# A minibinder for a MarR family transcriptional regulator

The target, a MarR family DNA-binding regulator: MADGEHALDARQLHAWRVFIQMQEHLRSRIEQQLQASSGLSMADYSVLSVLAGAGSGRLRAHELGDKLGWEKSRLHHQLTRMTKRGLVERRAGPARAVHVELTDQGWAALTEAAPRHSAHVRELVMAPLTDQEVDQLAGISAKLLDRFQRSAP

The starting binder, 93 residues long: SPELKVKVLAATAPVTLEQVSKDVVKARVTVDGRSVDVYLRREDGKLVIEKSEGEGWTVTSHSSTARDGKSLLMILAQYGDEDADFVVAQPED

The predicted pose of the binder on its target:
């Protein structure tokens, strides 16, 4: 009995396997559509979206990383790729603070991609679900995110 | 000129549209039970924000032309740490 407290039972294992497989397929589908329609990765889209949400299109790199949930090296690598593509700029600020800002090209890329991405998510994820299932998805996701954020360093 | 029509192409939060007059459409954006009203009009054939109404909300926008020539307006609304964005366009005739 004590050892069974650490093991997944059959129902839990099934739920876990389906969730992981679903998440992997979802990510792959979103990556493919963004690339095909807009030339963007999911990571590109996330950075553009978070910067735009700041209103000015500009955030300190540390703030951007916190909002994305990315460690510094992942963020640095992504920003380097996006800078080379003209989507963002990095500027040194006071006290060695790096700021990240959307370029005009970055704004245009996001503005054009957002309707297509929204339509794809609606078709791929939301259309097969009932309204109650959408609410359940939101509730389950929020519960787990809250737990992960309380455990973050 | 014809009555202004607006279509929401993408949104991160619920947006509803109301025709206020021939030339003005109101977009109401709701985030976590709080709403801001963004009033849209035509200027030189493009959508612009006429005003916004909602205490504590900051509303900005960015105009863009899509590769197919379609004029798009991205609207960004922020209340504290919460935000929403949505893209609007005029429908094709």

The site is mostly helical. Binder strands 1, 6, 7 and 8 lie against the target helix bearing W107, T111 and P115, and the binder also reaches a second patch around target A52 and G53. Every structure and binding effect described here comes from computational prediction, not measurement. Each variant is built on the template, the best design so far, and compared with it.

## 1. L72->F

L72->F is predicted to diminish binding. Binder L72, on strand 7, rests against target T111, while the phenylalanine variant cannot be placed reliably. The ring may fit poorly, but there are no dependable contacts to confirm this.

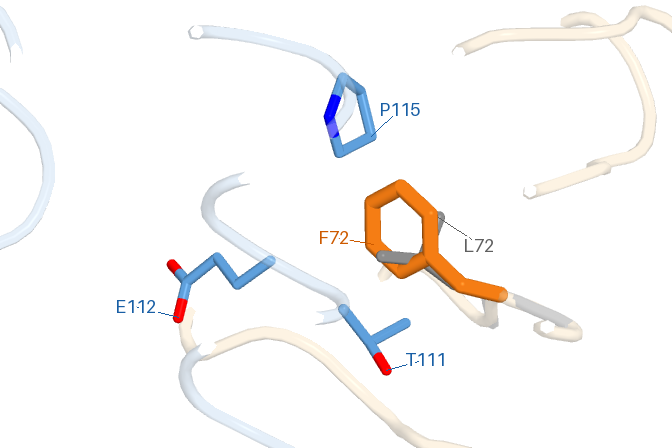
L72->F near target T111, E112 and P115, with the old side chain gray, the new one orange and target residues blue. Each close-up shows one of several predicted models, with close polar atoms joined by dashes; the text counts only contacts that most of the models share.

## 2. M74->Y

M74->Y is predicted to boost binding greatly, and this variant becomes the template. On strand 7, the methionine touches target W107, L110 and T111. Tyrosine keeps W107 and reaches target A52, while binder L76 moves from those two residues to target G53. The ring may help by spanning both patches.

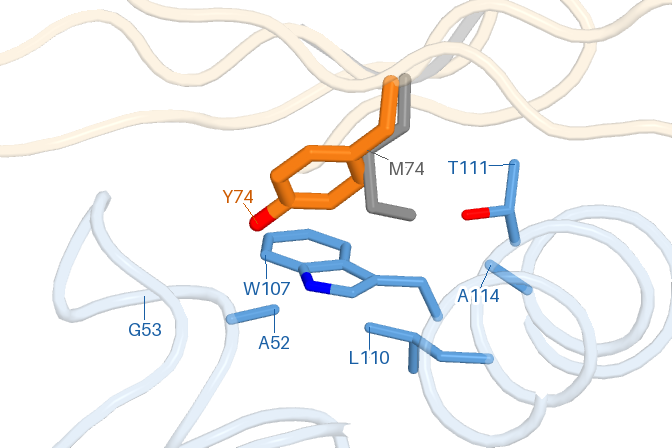
M74->Y with target A52, G53, W107, L110, T111 and A114.

## 3. H62->R + R67->K

Together, H62->R + R67->K sharply diminish predicted binding. On strand 6, R62 keeps histidine's contact with target W107 and adds a salt bridge to target D104. In the binder loop, lysine loses arginine's salt bridge to target E112 and its hydrogen bond to the target S37 backbone. Those losses may outweigh the gain, though neither substitution is tested alone.

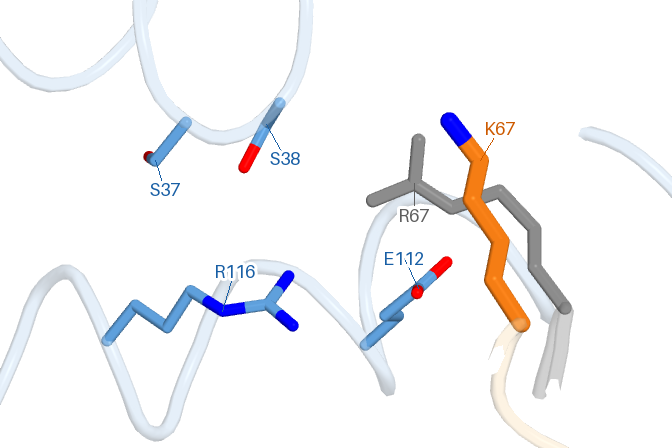
R67->K with target S37, S38, E112 and R116.

## 4. S64->L + L76->T

S64->L + L76->T is predicted to diminish binding substantially. On strand 6, leucine adds target T111 to serine's contact with target A108. On strand 7, threonine stays against target G53 and hydrogen-bonds to the target A52 backbone. However, binder A10, L72 and V87 lose contacts along the target helix, so the local gains may cost fit elsewhere.

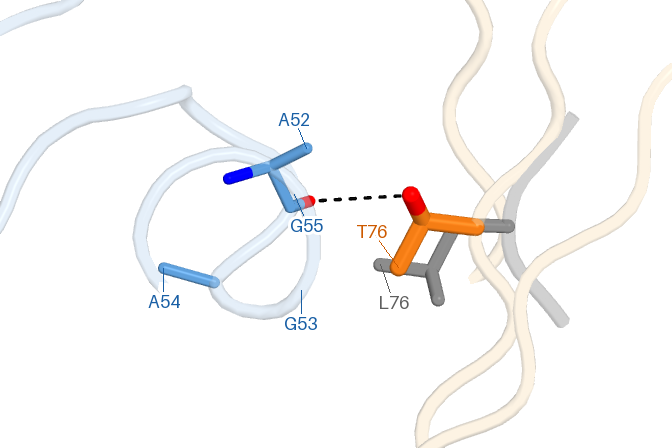
L76->T with target A52, G53, A54 and G55.

## 5. S64->Y

With S64->Y, predicted binding is greatly diminished. The small serine sits against target A108, and the tyrosine variant yields no trustworthy placement. Crowding in this template is possible, but no contacts establish it.

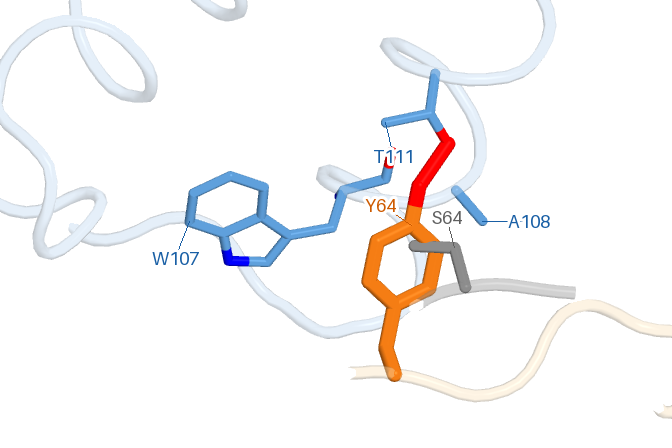
S64->Y with target W107, A108 and T111.

## 6. A10->V + L76->S

A10->V + L76->S is expected to diminish binding. On strand 1, valine retains alanine's contacts with target A114 and P115 and adds target S118. Serine only grazes the patch around target G53, where leucine makes firm contact. Losing that nonpolar surface may be the cost, although the two effects cannot be separated.

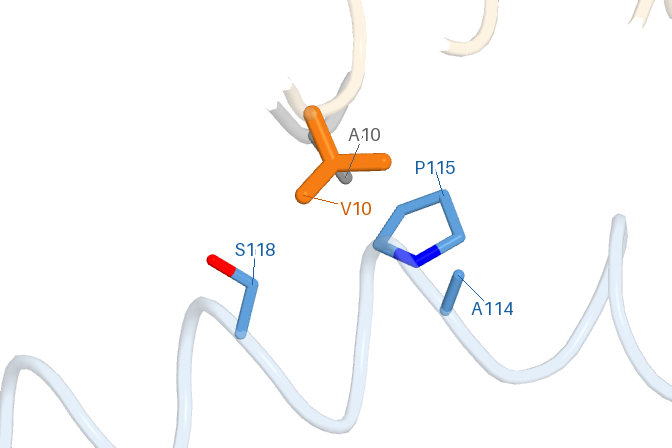
A10->V with target A114, P115 and S118.

## 7. Y74->M + D85->H

Y74->M + D85->H gives a large predicted boost to binding and becomes the template. The restored methionine leaves target A52 and again covers target W107, L110 and T111. The binder shifts, bringing its S64 to target T111, its L76 to target W107, and its Q78 into a hydrogen bond with the target A54 backbone.

This variant differs from the start only by D85->H, so that substitution accounts for the gain over the start. Yet neither aspartate nor histidine at this strand 8 position touches the target steadily. The effect may be indirect, perhaps through removal of a negative charge.

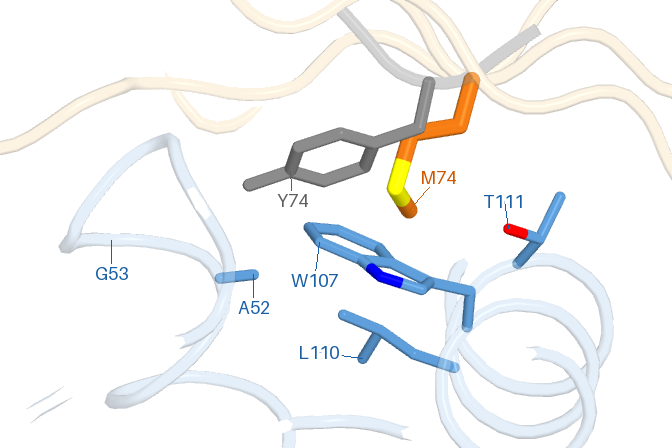
Y74->M with target A52, G53, W107, L110 and T111.

## 8. L72->D + E82->D

The pair L72->D + E82->D is predicted to diminish binding. Binder D72 scarcely reaches target T111, against which leucine packs, and binder loop residue 82 loses a marginal contact with target G53. A short, charged side chain probably replaces leucine's nonpolar surface poorly, though its effect is not isolated.

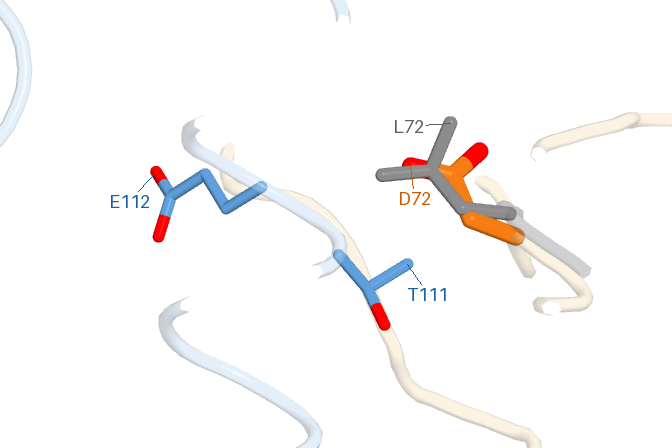
L72->D with target T111 and E112.

## 9. L72->I + F86->I

L72->I + F86->I greatly diminishes modelled binding. In the template, binder L72 meets target T111, and binder F86, on strand 8, lies against target L110 and A114. The variant has no reliable docked arrangement, leaving the cause unresolved. Both replacements are hydrophobic, which suggests that shape matters too.

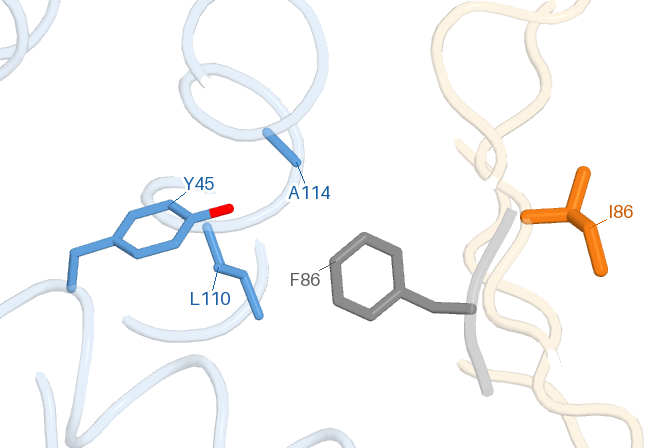
F86->I with target Y45, L110 and A114.

## 10. S64->Y + V88->Y

For S64->Y + V88->Y, the prediction is diminished binding. Binder Y64 extends beyond target A108 and T111 to E112. On strand 8, Y88 adds target T111 and A114 to valine's contact with target P115. Meanwhile, binder F86 leaves target L110 and A114 for A52, so the added bulk may displace useful packing.

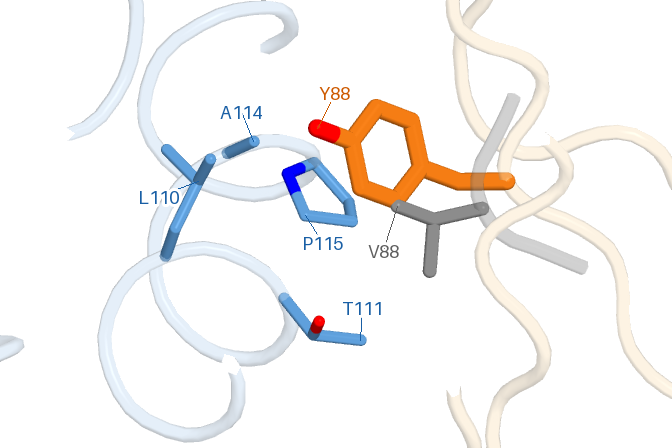
V88->Y with target L110, T111, A114 and P115.

## 11. D83->G

D83->G is predicted to diminish binding severely. Binder D83, in a loop, forms a salt bridge with target K67, whereas glycine merely brushes target G53. Neighbouring binder A84 also loses its packing and backbone hydrogen bond with G53. The aspartate probably both pairs with the charge and helps position the loop, which flexible glycine may loosen.

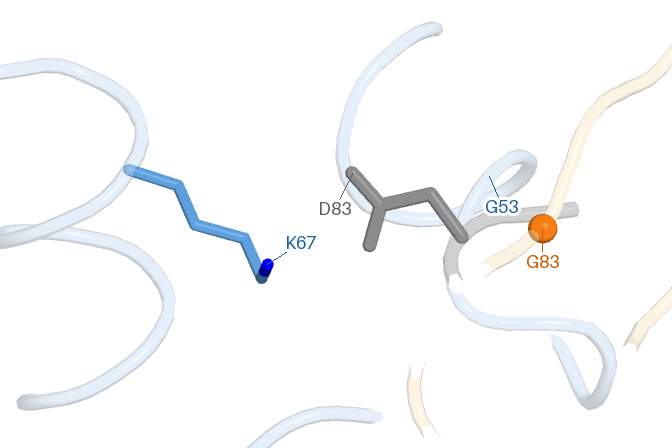
D83->G with target G53 and K67.

## 12. L9->W + A10->Y

L9->W + A10->Y diminishes predicted binding. On strand 1, tryptophan touches target P115 just as leucine does, and tyrosine adds target P115 and S118 to alanine's contact with target A114. Binder F86 again leaves target L110 and A114, and binder S64 loses target T111. As in variant 10, larger rings may disturb the existing fit.

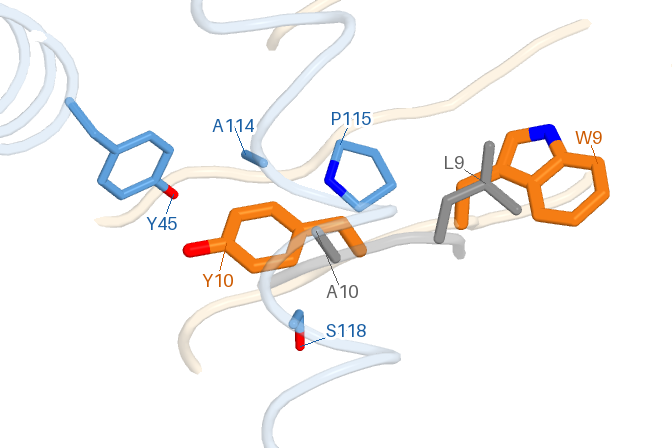
L9->W + A10->Y with target Y45, A114, P115 and S118.

## 13. L9->Y + H62->W

L9->Y + H62->W is expected to diminish binding sharply. Binder L9 and H62 rest on target P115 and W107, respectively. With larger aromatics at both positions, the binder's placement is uncertain, so contacts cannot show which substitution is responsible.

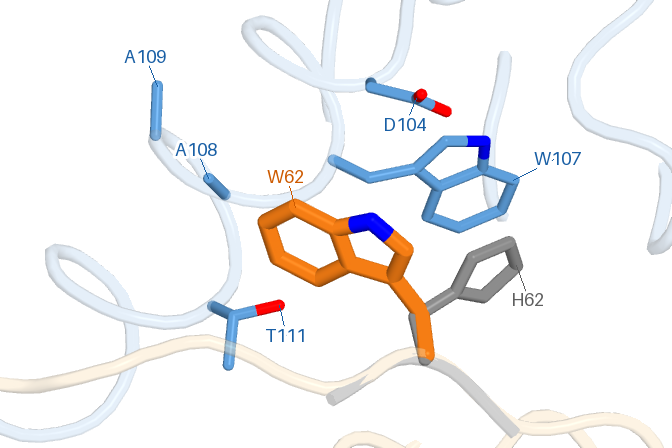
H62->W, laid onto the template's pose, with target D104, W107, A108, A109 and T111.

## 14. S64->M

S64->M leaves predicted binding essentially unchanged, and the template keeps its serine. Methionine preserves the contacts with target A108 and T111 and adds target E112. A longer, flexible side chain apparently fits here, but the extra contact brings no clear benefit.

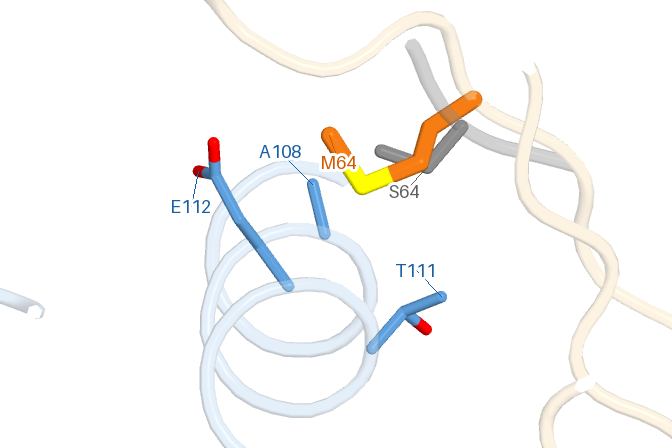
S64->M with target A108, T111 and E112.

## 15. Q78->E

Q78->E is predicted to diminish binding greatly. Binder Q78, on strand 7, hydrogen-bonds to the target A54 backbone, while glutamate only skims target A54 and G55. The binder shifts, its D83 loses target K67, and its A84 loses target G53. Unlike glutamine, charged glutamate cannot donate a hydrogen bond to a backbone carbonyl, which may unsettle this whole edge.

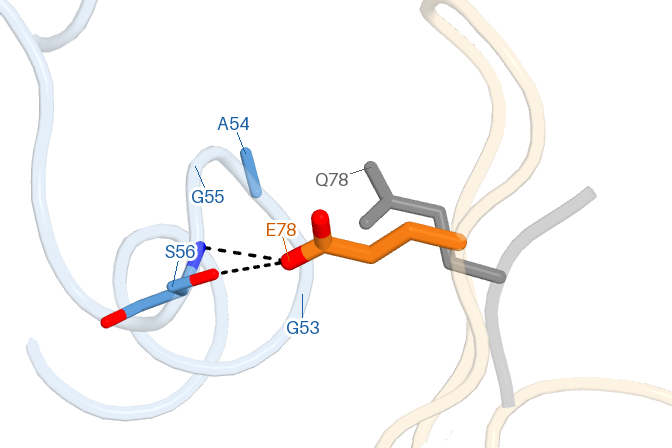
Q78->E with target G53, A54, G55 and S56.

## The final design and what the target wants

The best design is variant 7, which carries only D85->H relative to the start and is predicted to bind far better.

Its sequence: SPELKVKVLAATAPVTLEQVSKDVVKARVTVDGRSVDVYLRREDGKLVIEKSEGEGWTVTSHSSTARDGKSLLMILAQYGDEDAHFVVAQPED

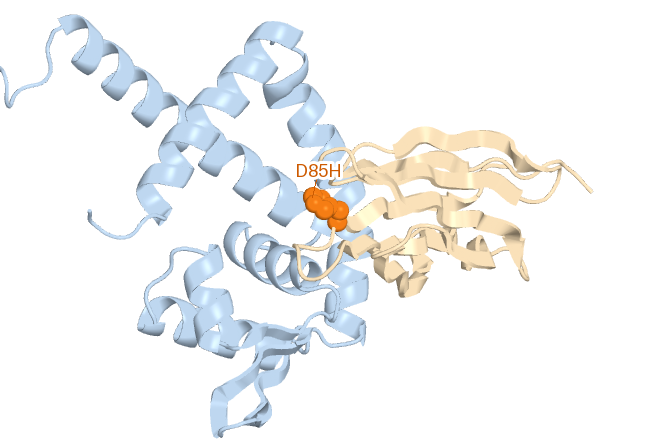
The final complex, with the target pale blue, the binder pale orange and the D85->H side chain as orange spheres.

Along the target helix, the predictions favor a mostly nonpolar binder face. Binder H62, M74 and L76 cover target W107, binder L72 meets target T111, and binder F86 spans target L110 and A114. Binder L9, A10 and V88 supply aliphatic packing around target A114 and P115. Binder position 64 accepts serine or methionine. Tyrosine at binder position 74 is favored alongside D85 but is untested with H85.

At the second patch, the predictions favor specific polar partners: a neutral hydrogen-bond donor at binder 78 for the target A54 backbone, an acid at binder 83 for target K67, and the binder A84 backbone against target G53. They also favor histidine over aspartate at binder 85, despite its lack of steady contact.

The predictions argue against a negative charge at binder 78, glycine at 83, and the tested replacements for L72. Variants with large aromatics at binder 9, 10, 62, 64 or 88 also fare worse, although most carry paired substitutions. On this target, preserving the existing fit appears to matter more than adding contacts.